Student: The target is a flavin reductase from Eubacteriaceae. Its sequence is: MKKWRCTVCGYQYEGDTSPEKCPICGVGPNKFVLVEEIPDDLPDKEREAIQGLLFNVSYGLYIISSILDEKLNGMVSNTFIQIANTPLKASVCLGKETLTSEYVRESGVFGVSMLGKDNRSLISHFGCQSGRDVDKFKTLSYITGEKTGCPGLLETLCFVECEVEQTIDLGTHYMFIGKVVDGDGFSKEEPMTYAYYQTTQ

The starting design is an 82-residue minibinder: GSRVIFEELEALFARAARSGFFDPDEALLLASYAAVFRHMSSPERFKYYLRQNDSLILELLRKYPEALEEYKRIIAEWEAQQ

Modelled complex:
């Protein structure tokens, strides 16, 4: 039995190959990682049921971007959250195997473009491709963050820039804790929630 | 206002993306520009965005002279309103 985990939403799937589409967040098979050999304290069935309960969290959807040596990358994430007010601090959890997490770890910066309900195509664009195979920003217009150099997407709700202060190793993921160093608002559209994304097409 | 200008730019880039003058990657980039102008609501953000992108747009549109001339006309119209 092989187990796979969606690197965007954490959904676990059992099968011989990764699924063609994540049934929870809709991302493609290249966003799944094999996790069969990772130790876990919960029995398989109880773990699946409990993980399903965790999707009651009200997730947004975000493009996490970064820059390393003038190369740009980004990925879809649902784990961005503000964690402190004074100073403004936020965190994001990214799978260790993703190119974006490598960029963030090495450059110490990340950008966050916050998705609205009209931005479904960006989820497909970033979620169905790997930055190891293509330059995802070659076919997108973007702005360059003045503080970090991270690319931001003007068609989204807003763009914030973060400087990493701490990186915590969670085993399969890094948690990046960053100070919010800049931001700009673009649209008043409604936020794309994970629940909305899954229940519409 | 500036809203008419943004609507004209969206339409121009959407047509250019479908025109057949561009390779697939270029057509996708043109569609991305159209999406940005569709969501553009601020003259100040447009000015900043244009400063970063105008040269790239002019270079891209060289393959489609009618669109290039229309782009220049729209930008000149917007600048005259400022």

Where does it sit?

Tutor: Its second and third helices lie against a patch of strands and loops: target Asp118, Lys138 through Glu146, Leu154, Glu155, and Asp184 through Glu189. Every structure and binding verdict here is a prediction from a modeled interface, not a measurement.

Student: True or false: Ser32Asn in the binder strengthens binding.

Tutor: False; predicted binding is essentially unchanged. Like serine, asparagine at this helix 2 position touches target Leu140 and hydrogen-bonds to Ser141, including its backbone. It adds a bond to target Glu155 without evident benefit, so the start remains the working design.

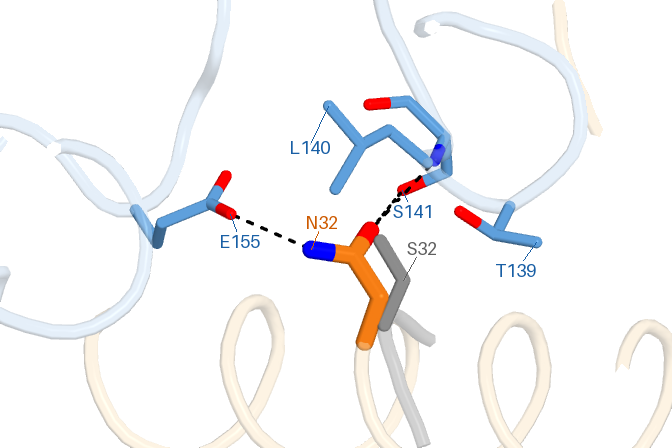
Ser32Asn, with the old side chain gray, the new one orange, and target Leu140, Ser141 and Glu155 blue. These views use one predicted model apiece and draw its polar contacts as dashes; the text follows the consensus of the predictions, so the two can differ.

Student: What does Tyr49Met do to binding?

Tutor: It greatly strengthens predicted binding. On helix 3, tyrosine hydrogen-bonds to target Ser141 and touches Ile143 and Leu154; methionine keeps only Leu154. Meanwhile, binder Ser32, Ala35 and Val36 gain contact with target Glu155, and binder His39 loses it. The slimmer, flexible side chain may let helix 2 settle better. This becomes the working design.

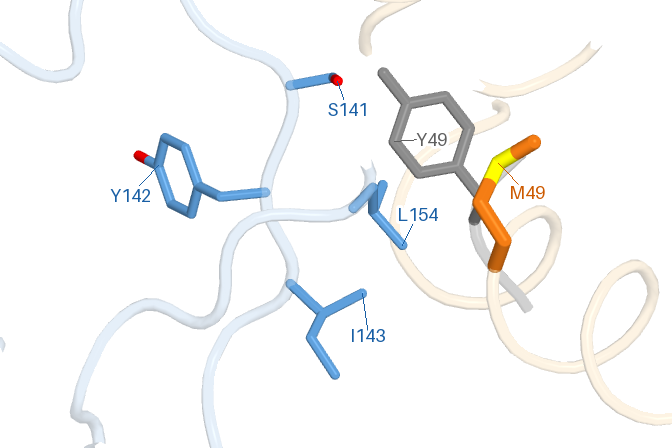
Tyr49Met beside target Ser141, Ile143 and Leu154.

Student: What happens if we go with Ser32Ala?

Tutor: Modeled binding gets much weaker, and no reliable pose emerges. Alanine lacks the hydroxyl that bonds to target Ser141 and Glu155, which probably explains the loss. Serine stays.

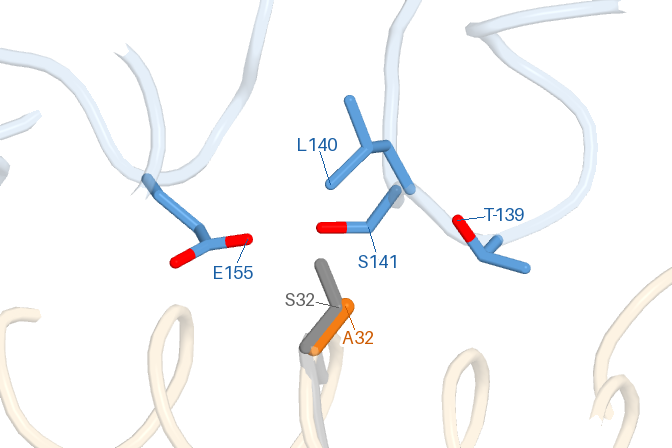
Ser32Ala laid onto the earlier pose, near target Ser141 and Glu155.

Student: Your verdict on Val36Ala: a help, a hindrance, or neither?

Tutor: A help, by prediction, and it carries forward. On helix 2, valine touches target Leu154 and Glu155, alanine only Leu154. Binder Ser32 gains a backbone hydrogen bond to target Ser141, and binder Ser41 bonds to target Phe186's backbone, although binder Arg45 loses its bond to target Gly185. Less bulk may allow a closer approach.

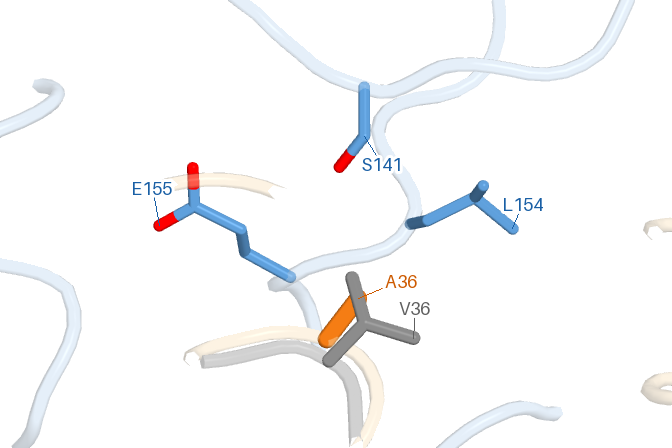
Val36Ala with target Ser141, Leu154 and Glu155.

Student: Is binding diminished in the Ala36Ile candidate?

Tutor: Yes, the predicted drop is large, and the binder cannot be placed with confidence. Alanine ranks above both valine and isoleucine, suggesting little room for branched side chains beside target Leu154. Alanine stays.

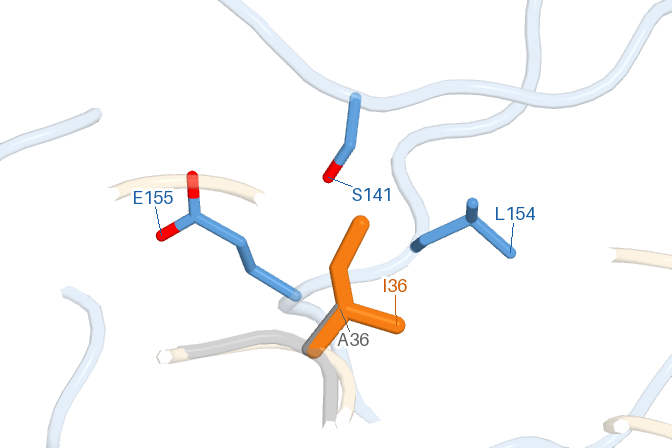
Ala36Ile superimposed on the earlier pose, beside target Leu154 and Glu155.

Student: Hypothetically, would Ser32Arg make binding worse or better?

Tutor: Far worse in the model, with no trustworthy pose. Arginine can donate hydrogen bonds, but is probably too long for serine's niche among target Leu140, Ser141 and Glu155. We keep serine.

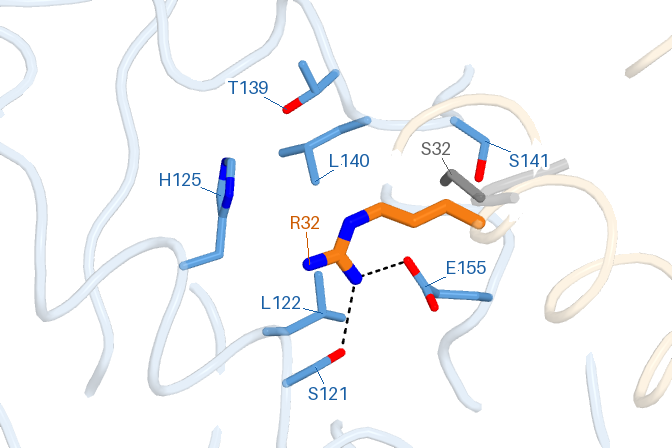
Ser32Arg with target residues including His125, Leu140, Ser141 and Glu155.

Student: True or false: Asp25Gly strengthens binding.

Tutor: False; expected binding falls sharply, and the placement is uncertain. On helix 2, aspartate forms a salt bridge with target Lys138 and rests against Thr139. Glycine removes that side chain and may also loosen the helix, so the edit is dropped.

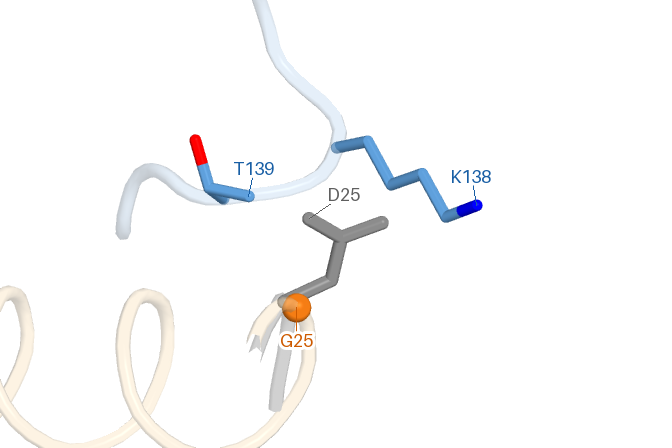
Asp25Gly laid onto the earlier pose, near target Lys138 and Thr139.

Student: What does Gln52Ser do?

Tutor: It weakens predicted binding greatly, leaving no dependable pose. From helix 3, glutamine lies against target Ile143 and Thr144 and hydrogen-bonds to the latter's backbone. Serine is also polar but probably too short to reach. Glutamine stays.

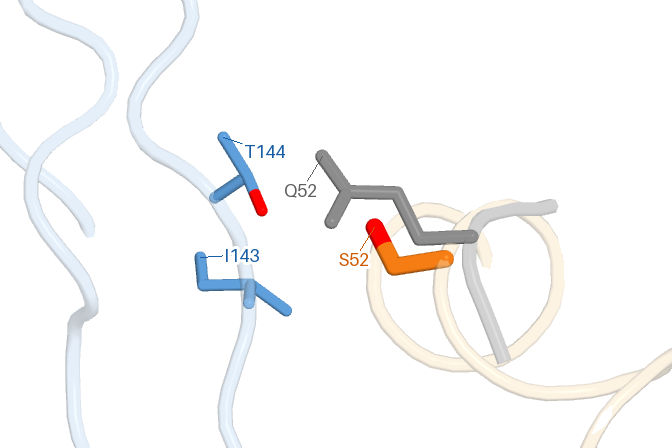
Gln52Ser overlaid on the earlier pose, with target Ile143 and Thr144.

Student: And what happens with Asp25Ile?

Tutor: Computed binding gets much weaker, without a convincing pose. Isoleucine offers bulk but cannot pair with target Lys138. Since glycine also fares badly, the negative charge is plausibly what matters. We keep aspartate.

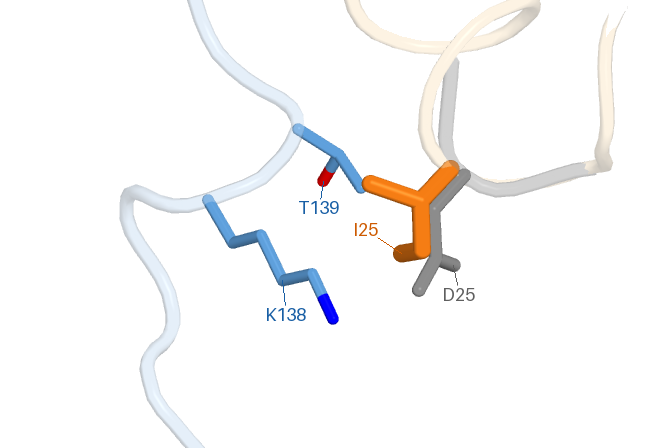
Asp25Ile placed on the earlier pose, beside target Lys138 and Thr139.

Student: Is His39Arg a help, a hindrance, or neither?

Tutor: Neither, really, as modeled. This helix 2 histidine touches target Asp118 and Glu189, hydrogen-bonding to Asp118. Arginine bonds to that residue's backbone and forms a salt bridge with Glu189. These acidic loops seem to accept either arrangement, and the working design keeps histidine.

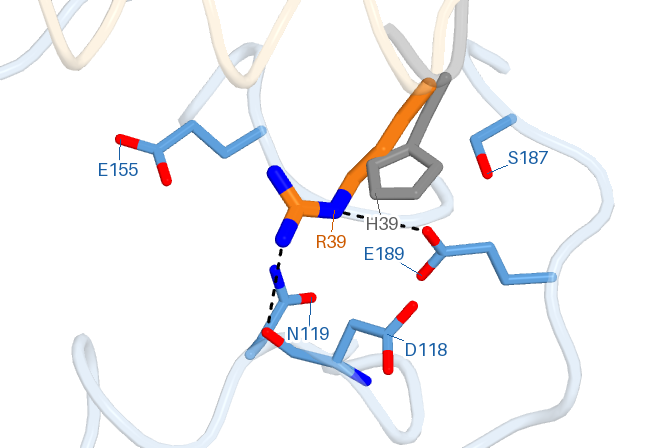
His39Arg near target Asp118, Ser187 and Glu189.

Student: Is binding diminished with Tyr48Lys?

Tutor: No; it is predicted to be enhanced. On helix 3, tyrosine hydrogen-bonds to target Glu146 and the Thr144 backbone. Lysine gives up those bonds, still touches target Ile143 and Glu146, and forms a salt bridge with Asp184. That charge pairing probably outweighs the losses, and this candidate becomes the working design.

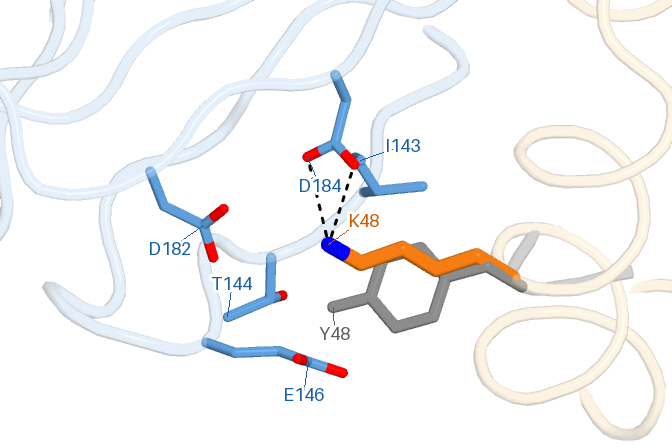
Tyr48Lys among target Ile143, Thr144, Glu146 and Asp184.

Student: Would Met49Phe make binding worse or better?

Tutor: Far worse, by prediction. Methionine now touches target Ile143 and Leu154, while phenylalanine keeps only Leu154. Hydrogen bonds also vanish between binder His39 and target Asp118, and between binder Ser41 and target Phe186. With tyrosine also ranking far below methionine, a rigid ring here seems to disturb how the binder sits. Methionine stays.

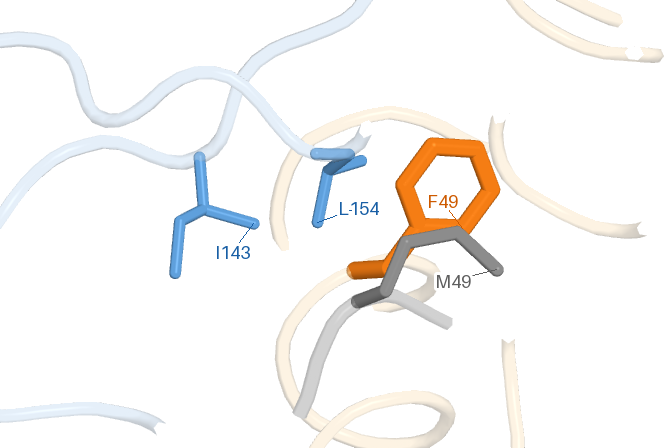
Met49Phe next to target Ile143 and Leu154.

Student: True or false: Ser42Val strengthens binding.

Tutor: False; modeled binding is about the same. In the loop between the two helices, serine only grazes target Gly185 and Phe186, whereas valine rests against both. The contacts don't explain why that brings no gain. Serine is retained.

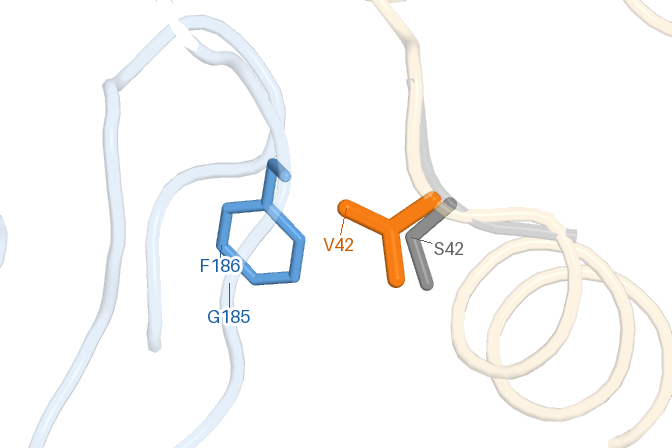
Ser42Val beside target Gly185 and Phe186.

Student: What does Arg45Ala do to binding?

Tutor: It strengthens predicted binding and joins the working design. On helix 3, arginine lies along target Asp184, Gly185 and Phe186, with a salt bridge to Asp184. Alanine keeps only Phe186. Binder Met40 now reaches that ring too, and binder Ala36 meets target Glu155, though binder Lys48 leaves target Ile143 and Glu146. With Lys48 already pairing with Asp184, arginine's bulk may cost more than its charge contributes.

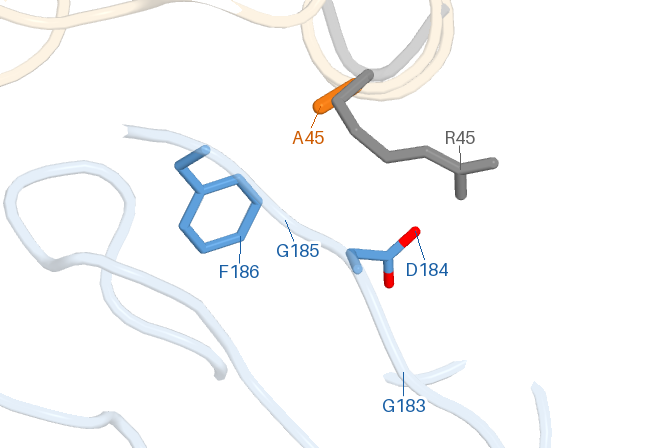
Arg45Ala with target Asp184, Gly185 and Phe186.

Student: What happens if we go with Ser41Trp?

Tutor: Nothing really; expected binding is roughly unchanged. This loop position keeps its backbone-to-backbone hydrogen bond with target Phe186 and its contact with Lys188. Tryptophan loses serine's side-chain bond but adds packing against target Phe186 and Ser187, perhaps an even trade. Serine stays.

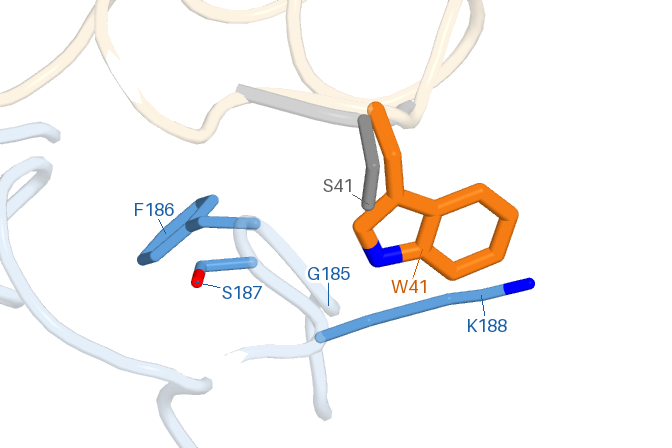
Ser41Trp alongside target Phe186, Ser187 and Lys188.

Student: Which design ranks best overall?

Tutor: Val36Ala/Arg45Ala/Tyr48Lys/Tyr49Met, with a confidently modeled interface and far better predicted binding than the start. Its sequence is: GSRVIFEELEALFARAARSGFFDPDEALLLASYAAAFRHMSSPEAFKKMLRQNDSLILELLRKYPEALEEYKRIIAEWEAQQ

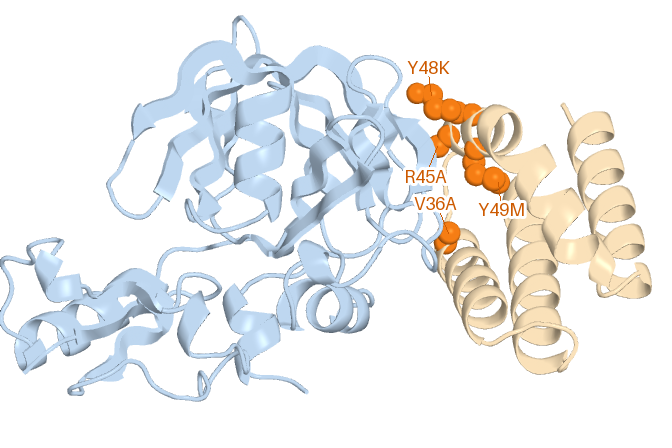
The whole final complex, with the target pale blue, the binder pale orange, and side chains that differ from the start as orange spheres.

Student: So what does this target want from a binder?

Tutor: The predictions favor three polar anchors on the binder: an acidic Asp25 facing target Lys138, the small hydroxyl of Ser32 between target Ser141 and Glu155, and Gln52, long enough to reach target Thr144's backbone. Around them, they favor alanine at binder positions 36 and 45, against target Leu154 and Phe186 respectively, flexible methionine at 49 against target Ile143 and Leu154, and lysine at 48 pairing with target Asp184.

Binder positions 39, 41 and 42 tolerate the alternatives tried, as 32 tolerates asparagine, so extra contacts alone need not help. The predictions argue against aromatic rings at 49, branched bulk at 36, alanine or arginine at 32, shortening 52, and removing the charge at 25.